Substitutions in an antibody Fv directed at the ubiquitin-like modifier HUB1

The surface of HUB1 covered by the antibody had two parts: a helical face bearing leucines and alanines, and an adjacent strand rich in lysine and arginine. In the starting design, CDR-H1 and CDR-H2 lay against the helical face, while CDR-H3 ran along the strand and CDR-L3 reached one of its lysines.

HUB1 sequence: MQLWIYKAAMIEIVCNDRLGKKVRVKCNPDDTIRDLKLLIAAQTGTKPEKIVLKKWYTVYKDHITLDDYEIHDGMNLEMYYQ

Starting Fv: VH: QVQLVQSGAEVKKPGSSVKVSCKASGGDVRTLQVSWVRQAPGQGLEWMGWIFLHLKRTNYAQKFQGRVIITADESSNTAYMELNSLKSEDTAVYYCAKIQNINDGPDTSVEFYYLDIWGQGTMVTVSS VL: DIVLTQTPLSLPVSLGDQASISCRSSQSLLYSNGNSYLHWYLQKPGQSPKLLIYKASTRFSGVPDRFSGSGSGTDFTLKISRVEAEDLGVYFCSQGVDDYPSTFGAGTKLELK

Nothing was measured in a laboratory; the structures were predicted, and each effect was judged from the computed interface. Residues are numbered sequentially along each chain, not by an antibody scheme. Antibody residues are labelled VH or VL, and unlabelled residues belong to HUB1. Each step began from the best design so far, the parent sequence, which was replaced only when a variant improved on it.

Step 1. VH Asp28 to Asn, VH Gly105 to Trp and VL Tyr100 to His together weakened the modelled interaction. The glycine backbone had hydrogen bonded to Lys21, whereas the other two positions had made little or no contact. The bulky indole was a plausible cause, but the variant could not be placed reliably on HUB1.

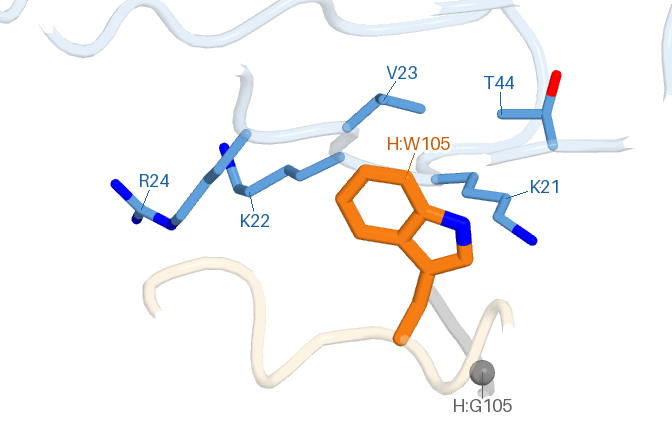
VH Gly105 to Trp, overlaid on the parent pose near Lys21 through Arg24 and Thr44, with the old residue gray, the new orange and HUB1 residues blue. The close-ups each come from a single predicted structure, whose polar contacts are dashed; the description keeps to bonds found in a majority of the models.

Step 2. VH Thr31 to Val left the modelled interaction essentially unchanged. Both side chains rested against Ala41 and Ala42. Because valine has a methyl where threonine has a hydroxyl, that hydroxyl apparently mattered little.

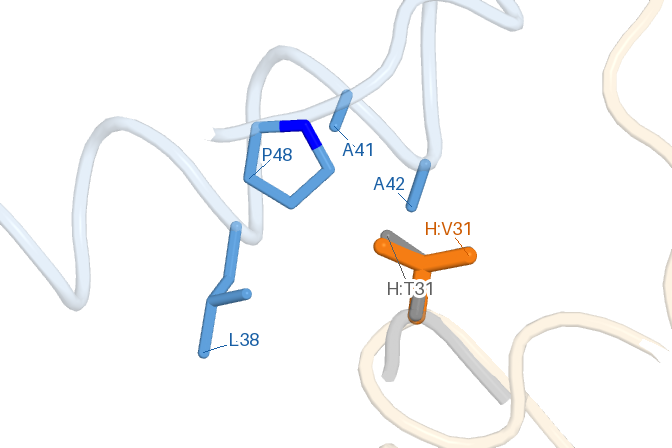
VH Thr31 to Val beside Leu38, Ala41, Ala42 and Pro48.

Step 3. With VH Leu55 to Gly, VH Asn59 to Tyr and VH Asp107 to Glu, the modelled interaction became much weaker. The leucine had covered Asp35, Leu38 and Leu39, the asparagine had grazed Trp4, and the aspartate had paired with Arg24. No dependable pose emerged. Loss of the leucine's hydrophobic packing may have contributed, though it was not isolated.

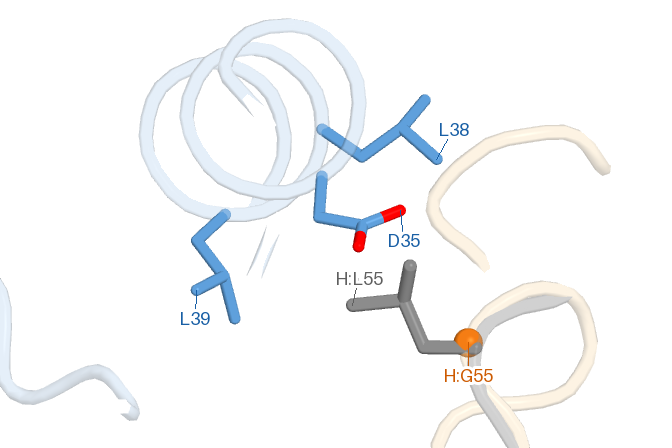
VH Leu55 to Gly, overlaid on the parent pose, with Asp35, Leu38 and Leu39.

Step 4. VH His54 to Tyr, VH Val110 to Tyr and VL Asp98 to Glu strengthened the modelled interaction, and all three entered the parent sequence. The contacts did not explain the gain. Neither tyrosine engaged HUB1 consistently, the salt bridge from VL Asp98 to Lys26 disappeared, and VH Glu111 left Gln43.

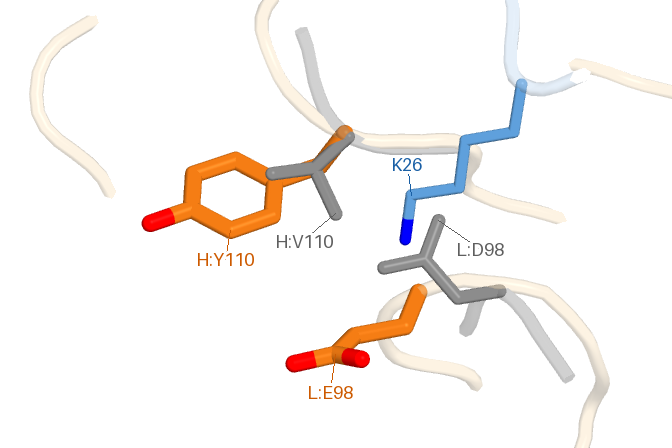
VH Val110 to Tyr and VL Asp98 to Glu, with Lys26.

Step 5. Changing VH Gly105 to Asp made the modelled interaction weaker. A marginal contact with Lys21 vanished, and neighbouring VH Pro106 now lay against Lys22 without its main-chain hydrogen bond. Glycine permits backbone angles that other residues disfavour, and the loop may have needed that freedom.

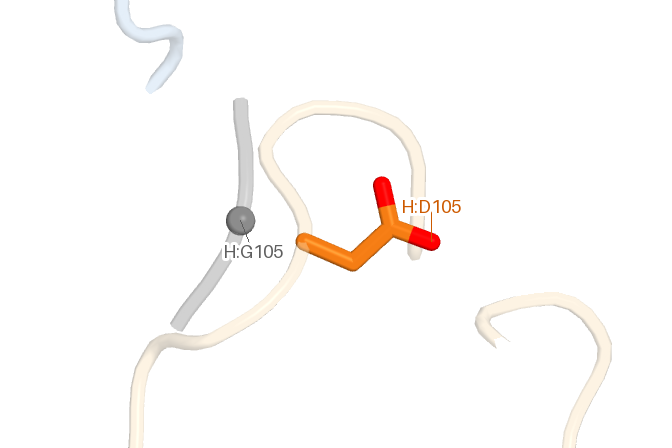
VH Gly105 to Asp, with the parent overlaid on the new pose.

Step 6. The combination of VH Arg30 to Leu, VH Phe52 to Met and VH Asp107 to Leu weakened the modelled interaction. The leucines found packing partners but could not replace the salt bridges to Glu49 and Arg24, respectively. Methionine reached only Leu39, where the ring had spanned Leu38, Leu39 and Ala42. Any of these losses could have been responsible.

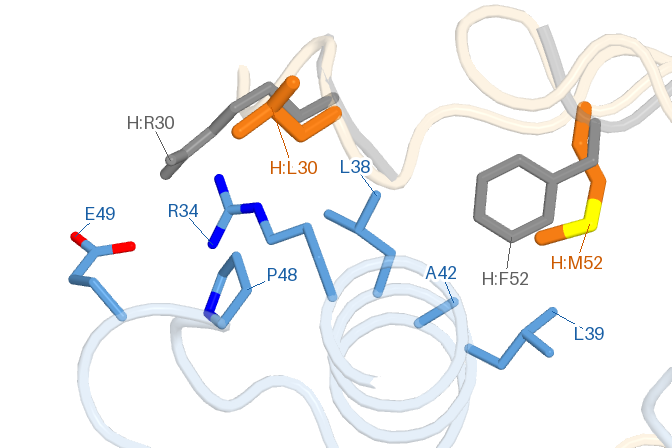
VH Phe52 to Met and VH Arg30 to Leu, with Arg34, Leu38, Leu39, Ala42, Pro48 and Glu49.

Step 7. VH Leu55 to Ile gave a much weaker modelled interaction. Leucine had sat against Asp35 and Leu39, and the variant had no reliable placement. The two isomers are similarly hydrophobic, so shape probably mattered, with branching next to the backbone suiting this site poorly.

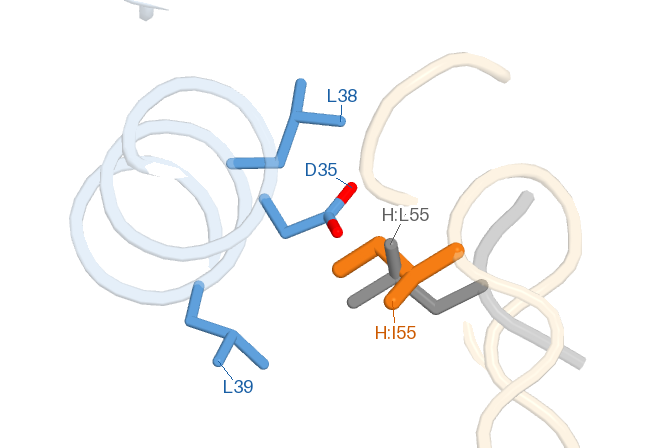
VH Leu55 to Ile beside Asp35, Leu38 and Leu39.

Step 8. After VH Leu55 to Val, VH Asn101 to Arg and VL Asp99 to Gln, the modelled interaction was weaker. Valine still reached the helix, but arginine lacked the asparagine's hydrogen bond to the Ala42 backbone, and glutamine gave up a faint contact with Lys26. The bond from VH Pro106 to Lys22 also broke. No single substitution could be blamed.

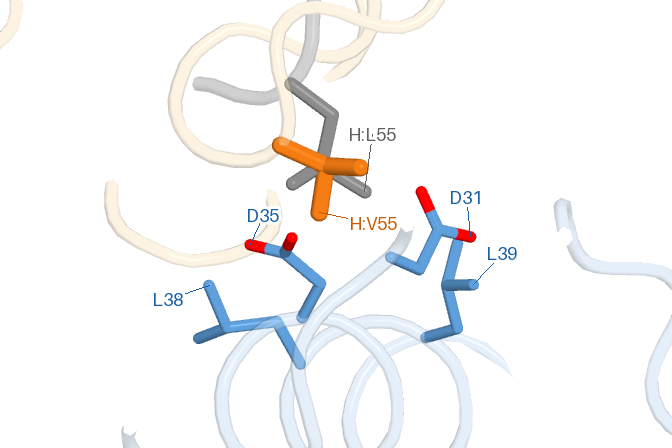
VH Leu55 to Val, with Asp31, Asp35, Leu38 and Leu39.

Step 9. The substitution of VH Asn103 to Gly weakened the modelled interaction. Its hydrogen bond to Lys21 was lost, as was that between VH Pro106 and Lys22. A new bond from VH Ser109 to Glu12 evidently did not compensate, suggesting that the asparagine helped to align the loop with the strand.

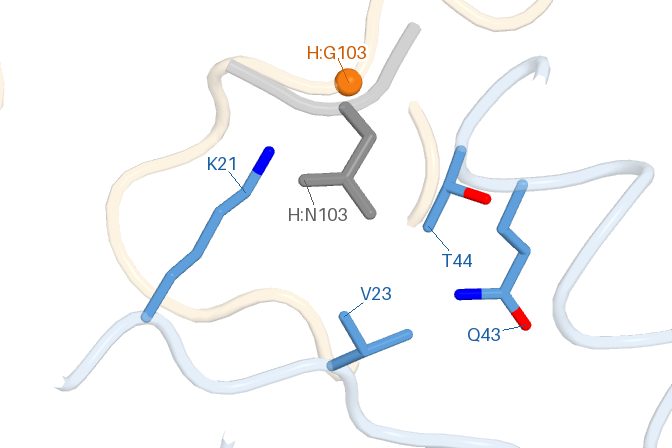
VH Asn103 to Gly near Lys21, Val23, Gln43 and Thr44.

Step 10. VH Thr31 to Ile made no appreciable difference to the modelled interaction and was not carried forward. Isoleucine kept the contact with Ala42 but not Ala41, while VH Glu111 returned to Gln43. The site seemed to accept extra hydrophobic bulk without benefiting from it.

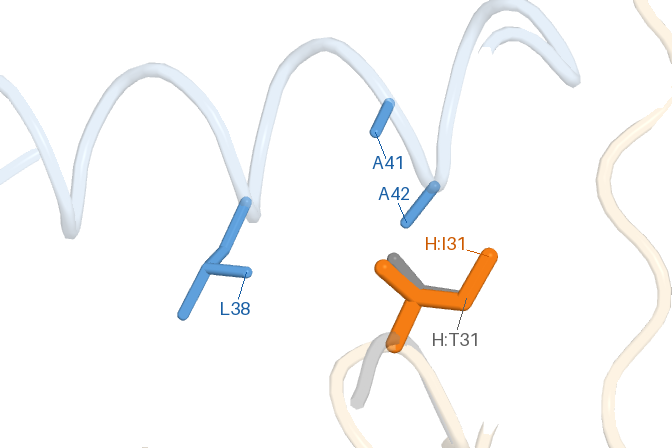
VH Thr31 to Ile beside Leu38, Ala41 and Ala42.

Step 11. VH Asp28 to Asn, VH Phe52 to Leu and VH Arg57 to Tyr greatly weakened the modelled interaction. The aspartate and arginine had only brushed HUB1, whereas the phenylalanine had been seated on the helix. Losing the ring was a likely contributor, but the pose was too uncertain to show it.

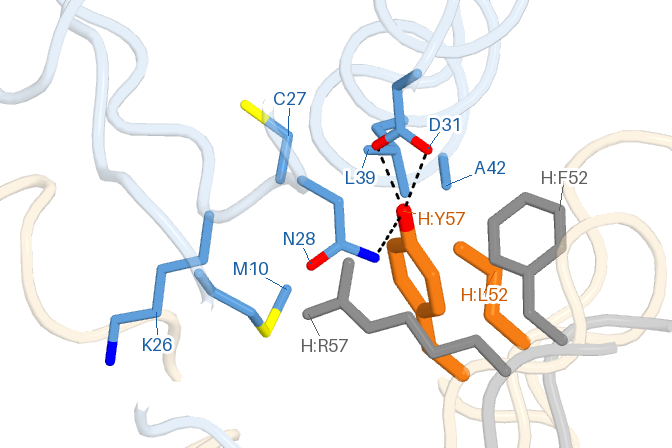
VH Arg57 to Tyr and VH Phe52 to Leu, with Met10, Lys26, Cys27, Asn28, Asp31, Leu39 and Ala42.

Step 12. When VH Arg30 to Tyr, VH Arg57 to Ile and VH Glu111 to His were combined, the modelled interaction became far weaker. Of the three charged residues removed, only VH Arg30 had made firm contacts, with Pro48 and Glu49. Tyrosine could not reproduce its salt bridge, a possible cause that went unconfirmed for want of a trustworthy pose.

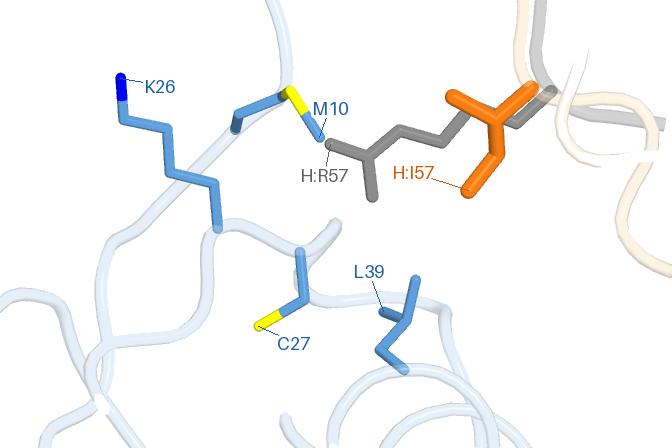
VH Arg57 to Ile near Met10, Lys26, Cys27 and Leu39.

Step 13. VH Arg30 to Lys, VH Phe52 to Leu and VH Asp107 to His produced a much weaker modelled interaction, with no well-defined pose. Lysine preserved the charge that had paired with Glu49, but the aromatic ring and the acidic partner of Arg24 were both removed. The helix and strand contacts may therefore have suffered together.

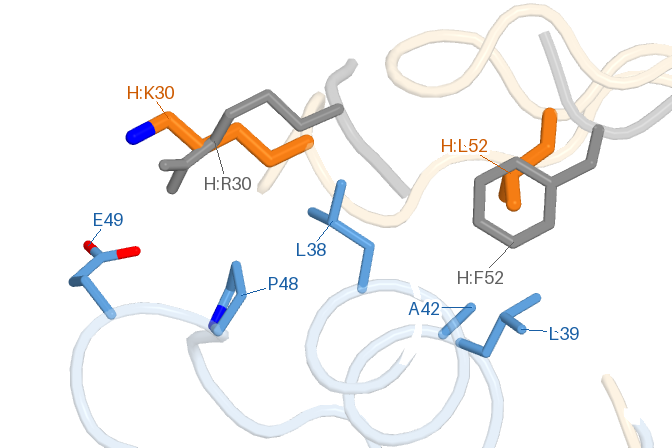
VH Phe52 to Leu and VH Arg30 to Lys, with Leu38, Leu39, Ala42, Pro48 and Glu49.

Step 14. On its own, VH Phe52 to Leu weakened the modelled interaction. Leucine lost Leu38 and only skimmed Leu39 and Ala42, implying that this patch needed the breadth of the ring. The decline was smaller than in steps 11 and 13, so the accompanying substitutions had probably added to those losses.

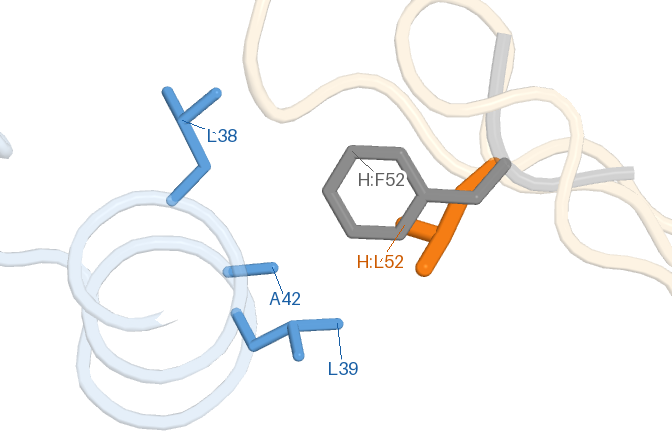
VH Phe52 to Leu beside Leu38, Leu39 and Ala42.

Step 15. VL Tyr31 to His made the modelled interaction much stronger and joined the parent sequence. Tyrosine had made no consistent contact, and histidine only grazed Arg24. However, VH Ser109 now packed against Arg24, and VH Tyr110 formed a main-chain hydrogen bond with it. The benefit was probably indirect, with the smaller ring letting CDR-H3 settle along the strand.

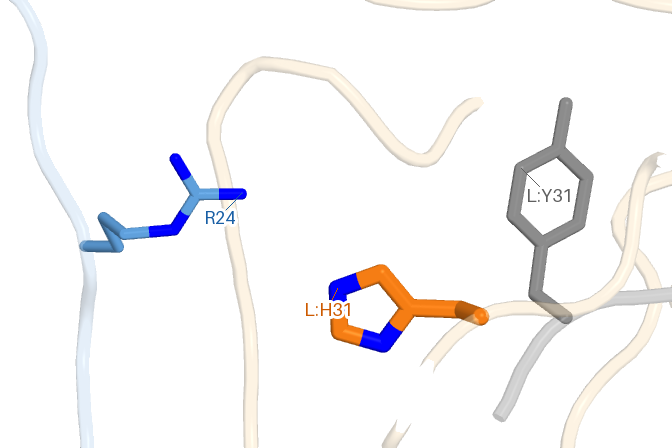
VL Tyr31 to His, with Arg24.

Step 16. VH Gly105 to Asp, repeated in the new parent sequence, left the modelled interaction far weaker. The glycine's backbone bond to Lys21 disappeared and the antibody shifted. VH Asn101 parted from Gln43, and VH Asn103 lost its bonds to Lys21 and Thr44. Despite the basic residues nearby, aspartate found no stable partner and appeared to disturb the loop.

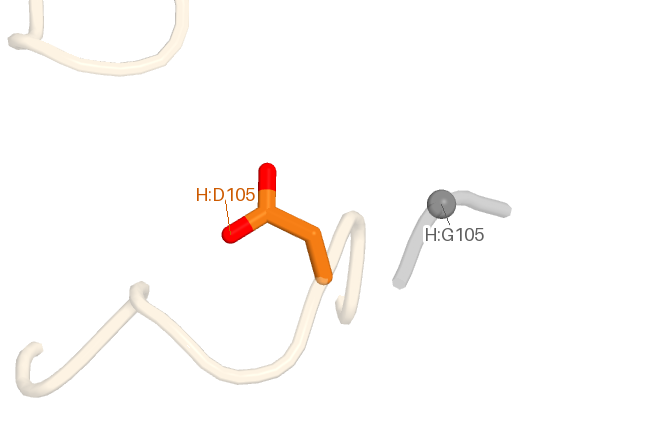
VH Gly105 to Asp, with the updated parent overlaid on the variant's pose.

Step 17. With VH Gly105 to Leu, the modelled interaction weakened sharply. Leucine scarcely reached Lys21, and main-chain bonds were lost from VH Pro106 to Lys22 and from VH Thr108 to Lys22 and Arg24, although VH Asp107 gained a salt bridge to Arg24. Since acidic and hydrophobic replacements both did harm, the difficulty probably lay in having a side chain at all.

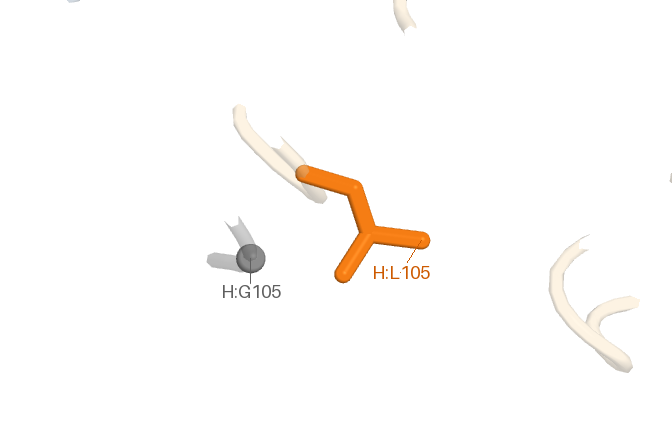
Close-up of VH Gly105 to Leu.

The best design was that of step 15, carrying VH His54 to Tyr, VH Val110 to Tyr, VL Asp98 to Glu and VL Tyr31 to His. Its interface was confidently predicted, and its modelled interaction was much stronger than at the start.

Final Fv: VH: QVQLVQSGAEVKKPGSSVKVSCKASGGDVRTLQVSWVRQAPGQGLEWMGWIFLYLKRTNYAQKFQGRVIITADESSNTAYMELNSLKSEDTAVYYCAKIQNINDGPDTSYEFYYLDIWGQGTMVTVSS VL: DIVLTQTPLSLPVSLGDQASISCRSSQSLLHSNGNSYLHWYLQKPGQSPKLLIYKASTRFSGVPDRFSGSGSGTDFTLKISRVEAEDLGVYFCSQGVEDYPSTFGAGTKLELK

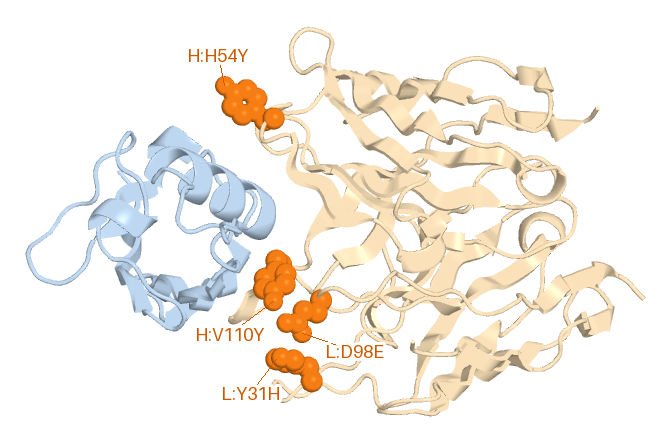
The final complex, with HUB1 pale blue, the Fv pale orange and the substituted side chains as orange spheres.

On the helical face, the predictions favoured hydrophobic side chains of particular shape: the broad ring of VH Phe52 and the later-branching chain of VH Leu55, both over Leu38 and Leu39. VH Thr31 tolerated valine or isoleucine. Complementary charges completed the final model, with VH Arg30 opposite Glu49, VH Arg57 opposite Asp31, VH Glu111 opposite Arg24 and VL Asp99 opposite Lys26, although none was tested alone.

Along the strand, the predictions favoured main-chain pairing of VH Pro106, VH Thr108 and VH Tyr110 with the stretch from Lys22 to Arg24, apparently supported by polar VH Asn103, flexible VH Gly105 and, indirectly, VL His31. The changes to avoid were adding a side chain at VH Gly105, removing that of VH Asn103, shrinking VH Phe52 and reshaping VH Leu55.